The target was an alphaproteobacterial protein of the YdeI/OmpD-associated bacteriocin-protection family, or possibly one domain of it. Its site centred on a helical stretch, bearing charged and hydrophobic side chains, and the adjoining loop. The binder was a nanobody, and each chain is numbered sequentially.

Target sequence: MVLHLEKIQVETEAELWRWLDQNHQSSLSYLLVTWKKADLARYVSREQVLDALLAYGWIDGRRYALDEARTMQLICQRQQQKWTKTYRERVDRLILSGRLKPSGLAVVDAAKANGTWLSGQDIDTLELPEDLHGALSASNGLDWWAGAAPSYRRNVLRWLSTAKTEKTRQKRCHEIAHACGAGQKIKNL

Starting nanobody: DVQLVESGGGSVQAGGSLRLSCAASGKTFGIRYMGWFRQAPGKEREGVAAGSMKSDWTYYADSVKGRFTVSLDNAENTVYLQMNSLKPEDTALYYCAAAKRYGGSLGGGGYKLYWGQGTQVTVSS

The predicted pose of the binder on its target:
């Protein structure tokens, strides 16, 4: 099964970036072998692995023990896996640091086009979208919104997310902001 | 809808220091990261340093580690770059960038980048 896949061992972050630069077009899966943290001279951290993989449009999988000193992790090209907030934030940091490669950008663009980039997980964090925040600010509704029950805020954000056109979304933002400015809940959610 | 204004560029001798600043104005809600890029003539724009508005995460290019320090002022939506021990190779146009969470448009999600006009840093040998 996975244990017979080709193993690749790296002892520095630079080695991982170099291997990906040369091999990221491969459609195969590999076992990335890394040293455990006890070997500080050869240790490559999870954060360093995630940065390199995501920069080239690759994804990490399950980890397996190799021996007392080393571990291994399945790696391959990202396909249509859903994007979590954590992965999206890492992409933004890679962009802001200038480290996102063309193959990584292509995977991000594909995810936006096929609908796997944005998920309902943003609703569960209760983060305000920019357009709703602007409407709430203009109506002096921000404080009321922040004090509303989490379940109500989630329901409102979910309702907003179901708008099929930008015109409808903007109308809903104004309805939400008007209600919050008046200290009231939106009815019929 | 976000405007970024850099300041603090100029000319300095090798070994000198400069401090760049960049303030964001306009619709700043949702800015999560700010940072610095640079572009020397005939070269591609490269990332220099960046930081998070919400965590202690920072990034430095290998060429500037130990010499440059990025810092952020969340209250003022401002990022700074302290550049010490400057080298002629640091000569470039330095751009401020901000990553702002994209509004909830049906056509997209994620973060959008905003760019300043750039400030020139020139290091003479």
């Amino acid at each position: 099964m996975v244990l017979h896949l080709e193993k690749i061992q790296v002892e520095t972050e630079a080695e991982l970036w170099r291997w990906l630069d040369q091999n990221h077009q491969s459609s195969l899966s590999y076992l990335l072998v890394t040293w455990k943290k006890a070997d500080l001279a050869r240790y490559v951290s999870r954060e360093q692995v995630l940065d390199a993989l995501l920069a080239y449009g690759w994804i990490d999988g399950r980890r397996y023990a190799l021996d007392e000193a080393r571990t291994m992790q399945l790696i391959c090209q990202r396909q249509q896996q859903k994007w979590t907030k954590t992965y999206r934030e890492r992409v933004d940091r890679l962009i802001l640091s200038g480290r996102l490669k063309p193959s990584g950008l292509a995977v991000v663009d594909a995810a936006k086009a096929n609908g796997t980039w944005l998920s309902g997980q943003d609703i569960d964090t209760l983060e305000l979208p920019e357009d709703l925040h602007g409407a709430l600010s203009a109506s002096n509704g921000l404080d009321w919104w922040a004090g509303a029950a989490p379940s109500y805020r989630r329901n409102v954000l979910r309702w907003l997310s179901t708008a099929k056109t930008e015109k409808t979304r903007q109308k809903r933002c104004h309805e939400i902001a008007h209600a919050c400015g008046a200290g009231q809940k939106i009815k019929n959610l | 809808d976000v405007q970024l204004v850099e300041s603090g560029g100029g000319s300095v001798q090798a070994g000198g220091s400069l401090r760049l600043s960049c303030a964001a104005s306009g619709k700043t809600f949702g800015i999560r990261y700010m940072g610095w890029f640079r572009q020397a003539p005939g070269k591609e724009r490269e990332g220099v340093a960046a930081g998070s508005m919400k965590s202690d995460w920072t990034y430095y290019a290998d060429s500037v580690k130990g010499r440059f320090t990025v810092s952020l002022d969340n209250a003022e939506n401002t990022v700074y770059l302290q550049m010490n021990s400057l080298k002629p190779e640091d000569t470039a146009l330095y751009y401020c960038a901000a990553a702002k969470r994209y509004g909830g448009s049906l056509g997209g999600g994620g973060y959008k980048l905003y760019w300043g006009q750039g400030t020139q840093v020139t290091v003479s040998s």

All structures and outcomes here came from computer predictions, with nothing measured in an experiment.

At the start, the binder's Y33, F37 and A50 lay against target L96, its W57 against R93, and its Y59 against S97 and R99. Each variant was compared with the incumbent, the best design up to that point. Mutations always refer to the binder.

Given Y59M/L106I, the binder was predicted to bind far worse. Y59 in CDR2 had rested on target S97 and R99, and L106 in CDR3 on target K164 and T165. The variant had no reliable pose. A flexible methionine may have been a poor substitute for the flat ring, though the isoleucine could also have contributed.

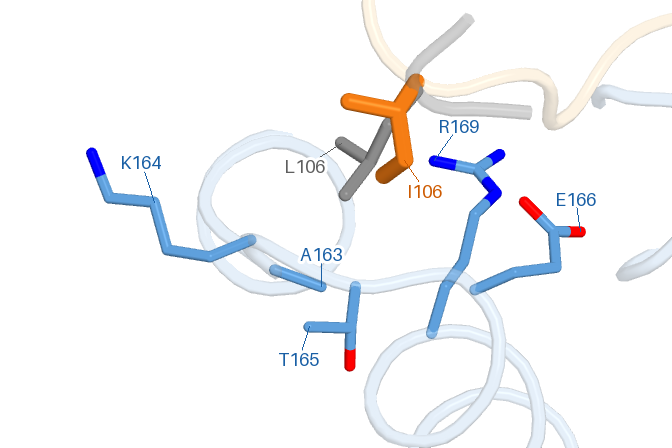
L106I near target K164, T165 and E166, with the old side chain gray, the new one orange and target residues blue. Dashes in these pictures mark polar contacts in a single prediction; the description keeps to bonds found in a majority of the models.

In predicted binding, Y59P/Y111H was far inferior to the incumbent, and no dependable pose emerged. Y111 in CDR3 had only grazed target D92. Proline removed the ring at 59 and may have distorted its strand. Both losses so far involved Y59, which suggested that it mattered, although it was never changed alone.

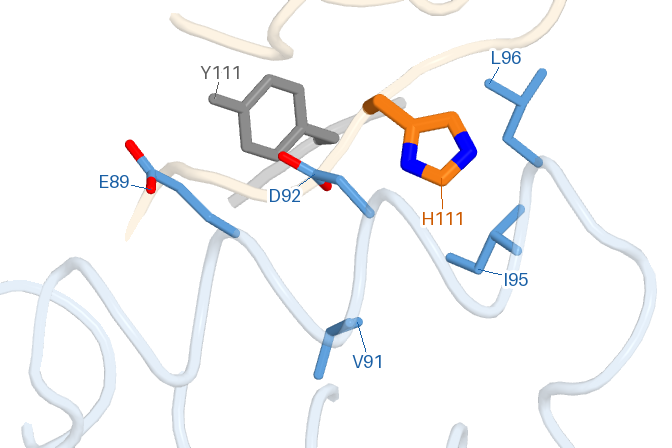
Y111H near target D92, I95 and L96.

Were the binder to take on Y33F/G108A, the expected result was a loss of binding. Y33 in CDR1 had packed against target D92, R93 and L96 and hydrogen-bonded to R93, while G108 in CDR3 had no stable partner. The variant could not be placed with confidence. Either the missing hydroxyl or a less flexible loop might have been responsible.

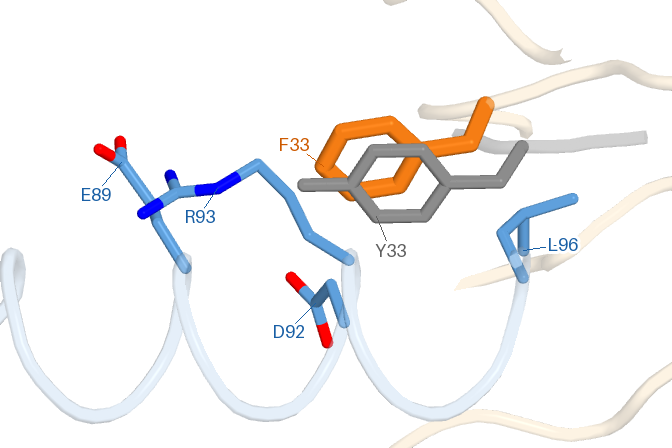
Y33F near target D92, R93 and L96.

Relative to the incumbent, G103N/S105T was predicted to bind about the same. In CDR3, position 103 traded a faint contact with target D131 for packing on P129, and the previously free position 105 brushed target E166. Binder R32 also gained a salt bridge to target E127. These peripheral additions apparently counted for little.

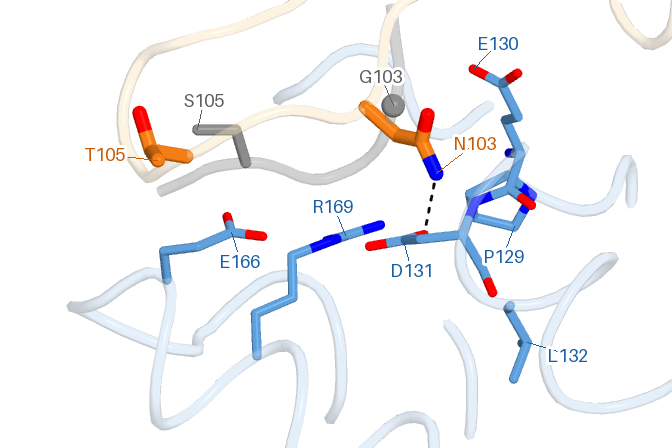
G103N/S105T near target P129, D131 and E166.

With F29L/R101E, the target was expected to be held more weakly. F29 in CDR1 had leaned on target E130, which R101 in CDR3 just reached. No convincing pose remained. Placing a carboxylate near an acidic surface plausibly caused repulsion, but the effect could not be separated from that of the leucine.

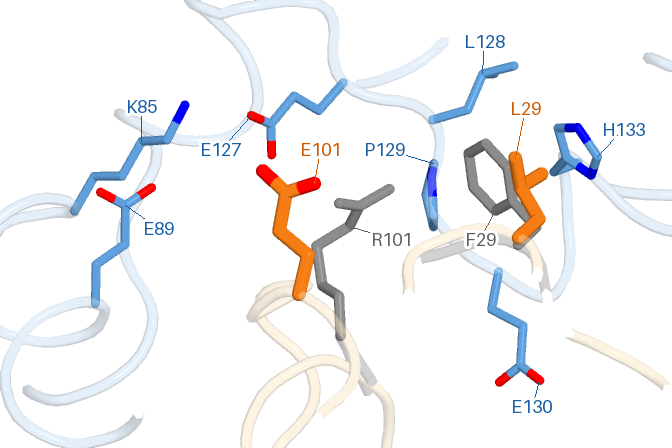
F29L/R101E laid onto the earlier pose, near target E89, E127 and E130.

For F29I/Y111V, the computed verdict was a greatly improved binder. I29 kept only a slight contact with target E130. Where Y111 had grazed target D92, V111 packed on D92 and I95 and made a backbone hydrogen bond to D92. Binder A99 now packed on target L96, R101 formed a salt bridge with D92, and the G108 backbone bonded to target W117. The smaller valine may have let CDR3 settle against the helix. This variant became the incumbent.

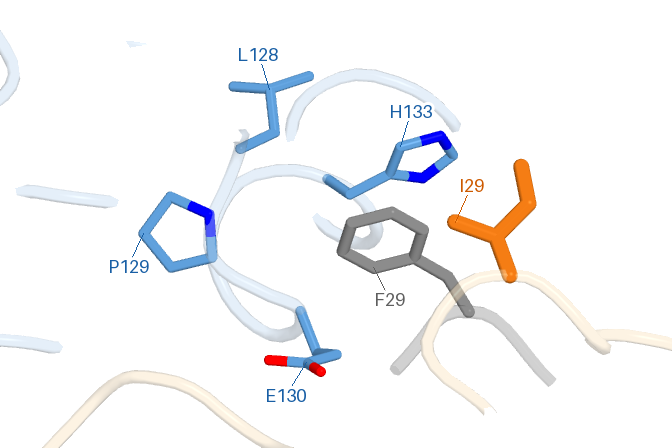
F29I near target P129, E130 and H133.

Given R32D/Y102W, the binder was predicted to bind much as before. In a shifted pose, CDR1 position 32 lost its salt bridge with target E89. CDR3 position 102 exchanged a backbone hydrogen bond to target E130 for packing on T165, E166 and R169, and binder R101 no longer lay near the like charge of target R88. Either the lost bonds were dispensable or the changes offset one another.

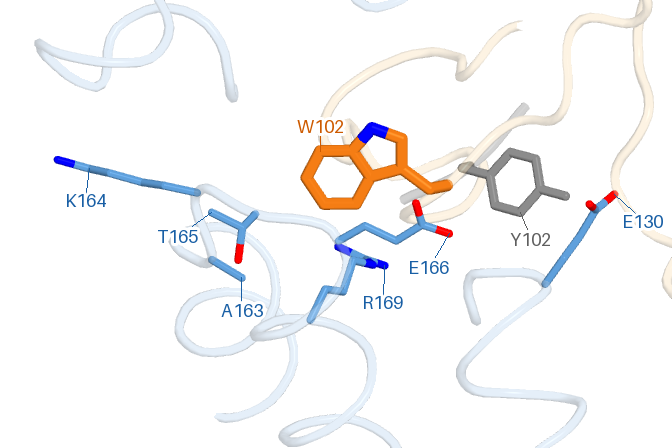
Y102W near target T165, E166 and R169.

In modelled binding, G104L/G109K was on par with the incumbent. In CDR3, L104 gave up the glycine's light contacts, while K109 packed on target D109 instead of skimming R88 and W117. The pose moved, pairing binder R101 with target E127 and bonding the backbone at 102 and 103 to target D92. The A99 packing and G108 hydrogen bond disappeared, so the loop seemed to have swapped one arrangement for a comparable one.

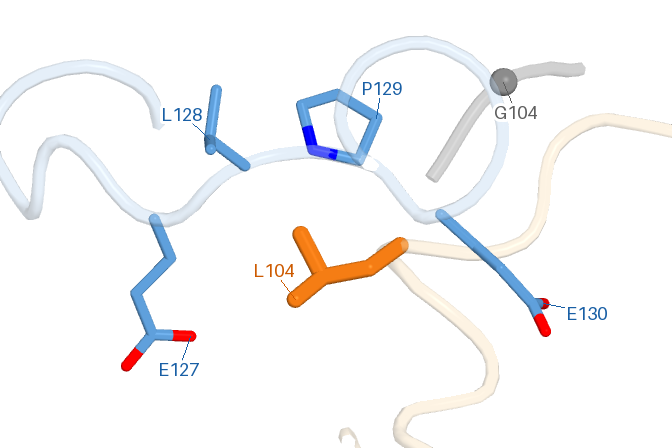
G104L near target E127, P129 and E130, with the old binder laid onto the new pose.

Were the binder to adopt R101S/V111Y, a loss of binding was expected. Serine barely reached target D92, where arginine had made a salt bridge. The restored tyrosine still packed on target I95 but lost the valine's packing and hydrogen bond with D92. The pose shifted, and the A99 and G108 contacts went too. Both mutations loosened the hold on D92, a likely reason for the decline.

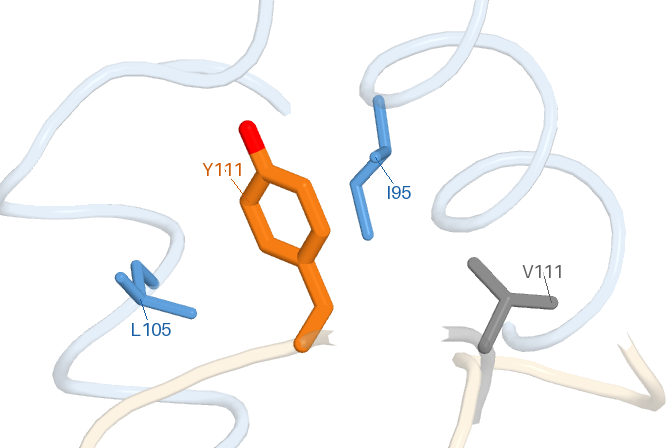
V111Y near target I95 and L105, with the old binder laid onto the new pose.

Relative to the incumbent, Y33I/G103R was predicted to bind far worse, with no trustworthy pose. Y33 had covered target D92, R93 and L96, a span that isoleucine could probably not match. Arginine also added bulk and charge where glycine had skimmed target P129 to D131 and R169. Since asparagine had earlier been tolerated at 103, Y33 was the likelier, though unproven, source of the loss.

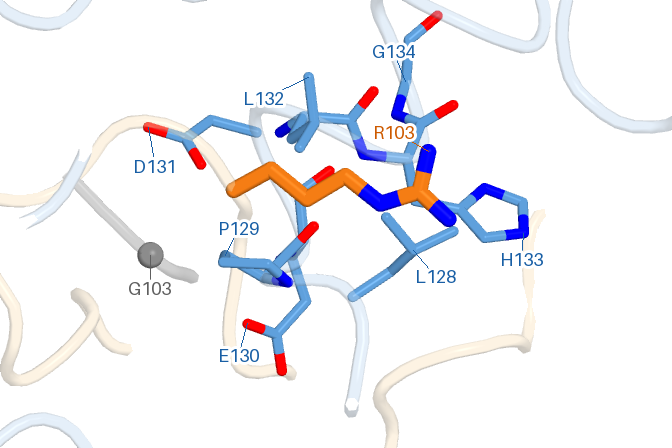
G103R laid onto the earlier pose, near target P129, E130 and D131.

With G108M/L113W, the modelled hold on the target was far weaker. The G108 backbone had bonded to target W117, and L113 in CDR3 had packed on target I95. The variant found no clear pose, perhaps because the larger side chains crowded the loop away from these residues.

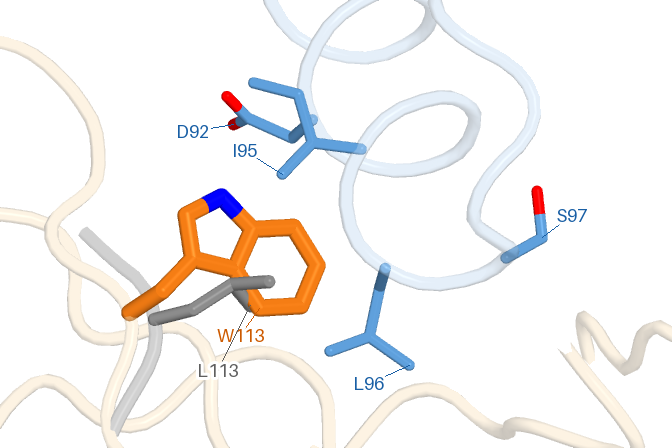
L113W laid onto the earlier pose, near target D92, I95 and L96.

For A99L/S105A, the predicted verdict was an improved binder. At the base of CDR3, leucine extended the alanine's contact with target L96 to D92 and I95. A105 lost the serine's packing and hydrogen bond with target E166. The pose shifted, also shedding the R32 salt bridge, the G108 hydrogen bond and V111's packing on D92. Fuller burial of the hydrophobic patch presumably outweighed these losses, although A99L was not tested alone. This variant became the incumbent.

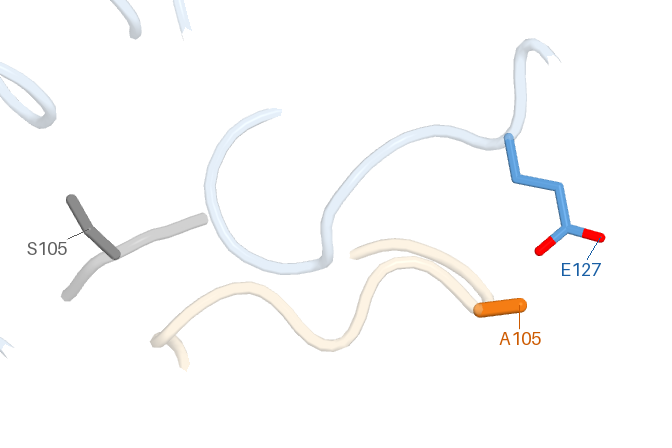
S105A near target E127, with the old binder laid onto the new pose.

Given Y102F/G104P, the binder was expected to bind about as well as before. Neither position had a stable partner in the incumbent. In an altered pose, F102 brushed target E130, P104 packed on target L118 and P129, and binder R32 paired with E130. Again, extra contacts away from the central patch brought no evident benefit.

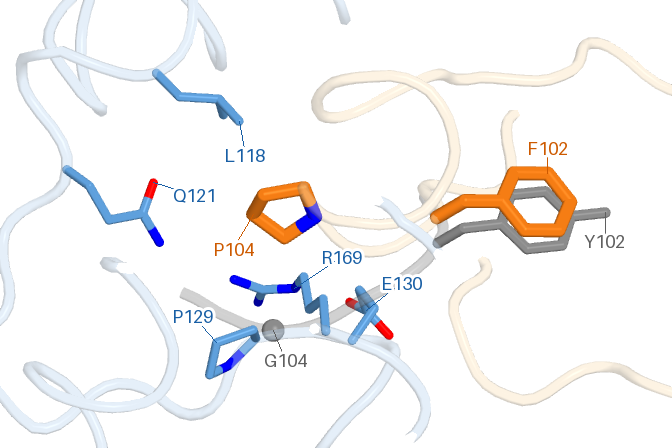
Y102F/G104P near target L118, P129 and E130, with the old binder laid onto the new pose.

In computed binding, Y102K/G109A was level with the incumbent. Position 102 stayed clear of the target, and A109 dropped the glycine's faint contacts with target K112, W117 and L118. Little had apparently depended on either residue.

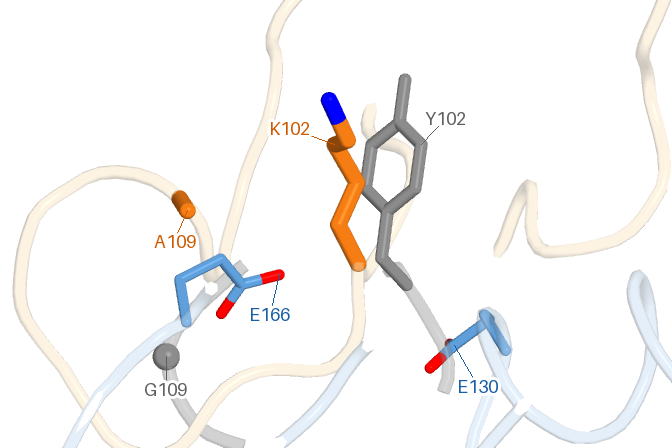
Y102K/G109A with target E130 and E166, the old binder laid onto the new pose.

Were the binder to take on A105S/L113P, no real change in binding was predicted. The pose shifted, and the previously free position 105 grazed target T125 and E127. P113 packed on target I95, where leucine had only lightly met I95 and L96. The harmless return of serine suggested that A99L had driven the earlier gain.

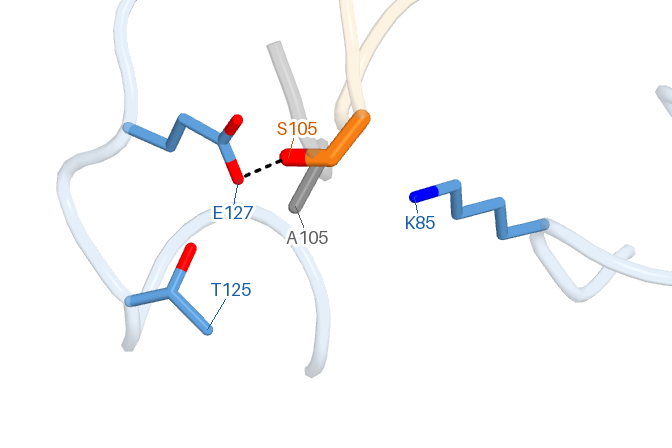
A105S near target T125 and E127.

Relative to the incumbent, G104Y/G107A was modelled as binding about the same. With the pose displaced, position 104 went from no stable contact to brushing target K112 and W117. Position 107, also in CDR3, moved from the edge of target L118 to that of A163, K164 and T165. Such glancing contacts seemed interchangeable.

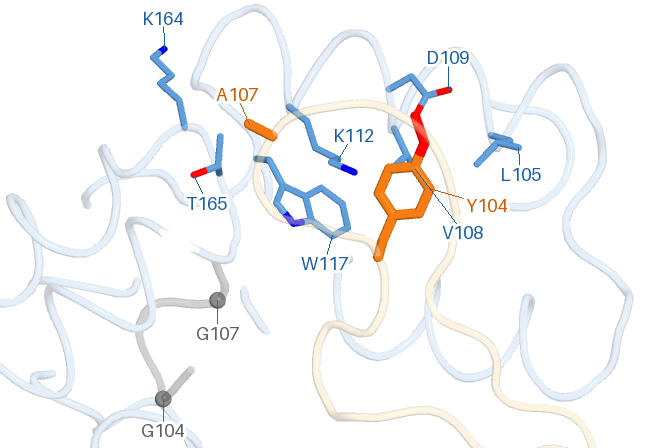
G104Y/G107A near target K112, W117, K164 and T165, with the old binder laid onto the new pose.

With G35N/V111N, the target was predicted to be held far more weakly, and no credible pose survived. G35 in CDR1 had lain just against target L96, and V111 had lightly touched target D92 and K112. A polar amide at 35 may have intruded on the hydrophobic patch, while one at 111 may have unsettled CDR3.

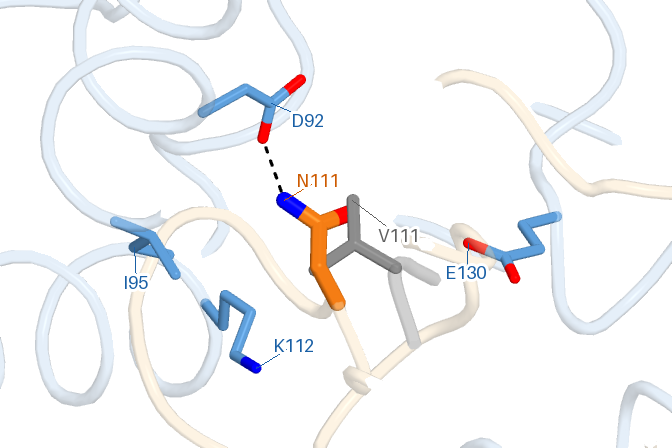
V111N near target D92, I95 and K112.

The best design overall carried F29I/A99L/S105A/Y111V. It was predicted to bind far better than the starting nanobody, with a moderately confident interface.

Final nanobody: DVQLVESGGGSVQAGGSLRLSCAASGKTIGIRYMGWFRQAPGKEREGVAAGSMKSDWTYYADSVKGRFTVSLDNAENTVYLQMNSLKPEDTALYYCAALKRYGGALGGGGVKLYWGQGTQVTVSS

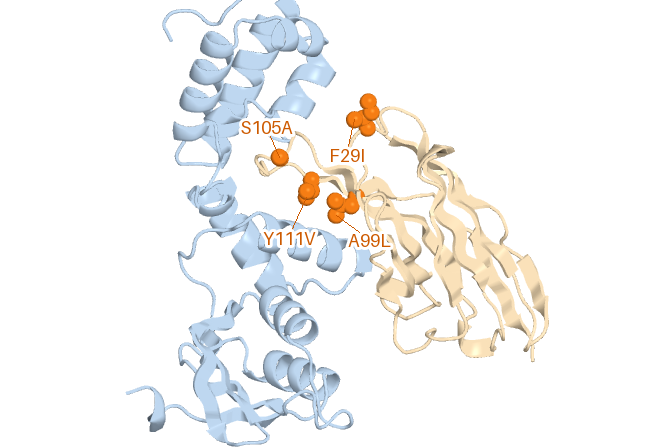
The final complex, with the target pale blue, the binder pale orange and side chains that differ from the start shown as orange spheres.

The predictions favored a binder that enclosed target L96 and its neighbours D92, R93 and I95. Binder Y33, F37, A50 and L99 surrounded L96, with the leucine also reaching I95. Aromatic W57 and Y59 covered target R93, S97 and R99, and the positive charge of binder R101 met target D92 despite the nearby R88. A compact nonpolar residue appeared to suit position 111.

Because mutations came in pairs, the warnings remained inferences. The models disfavored variants that replaced Y33 or Y59, removed the positive charge at 101, enlarged G108, or put asparagine at 35 and 111 together. Binder positions 102, 104, 105 and 109 accepted varied side chains, but their added contacts at the rim brought no predicted gain. What the target appeared to reward was close nonpolar packing on I95 and L96, flanked by aromatic rings and a salt bridge to D92.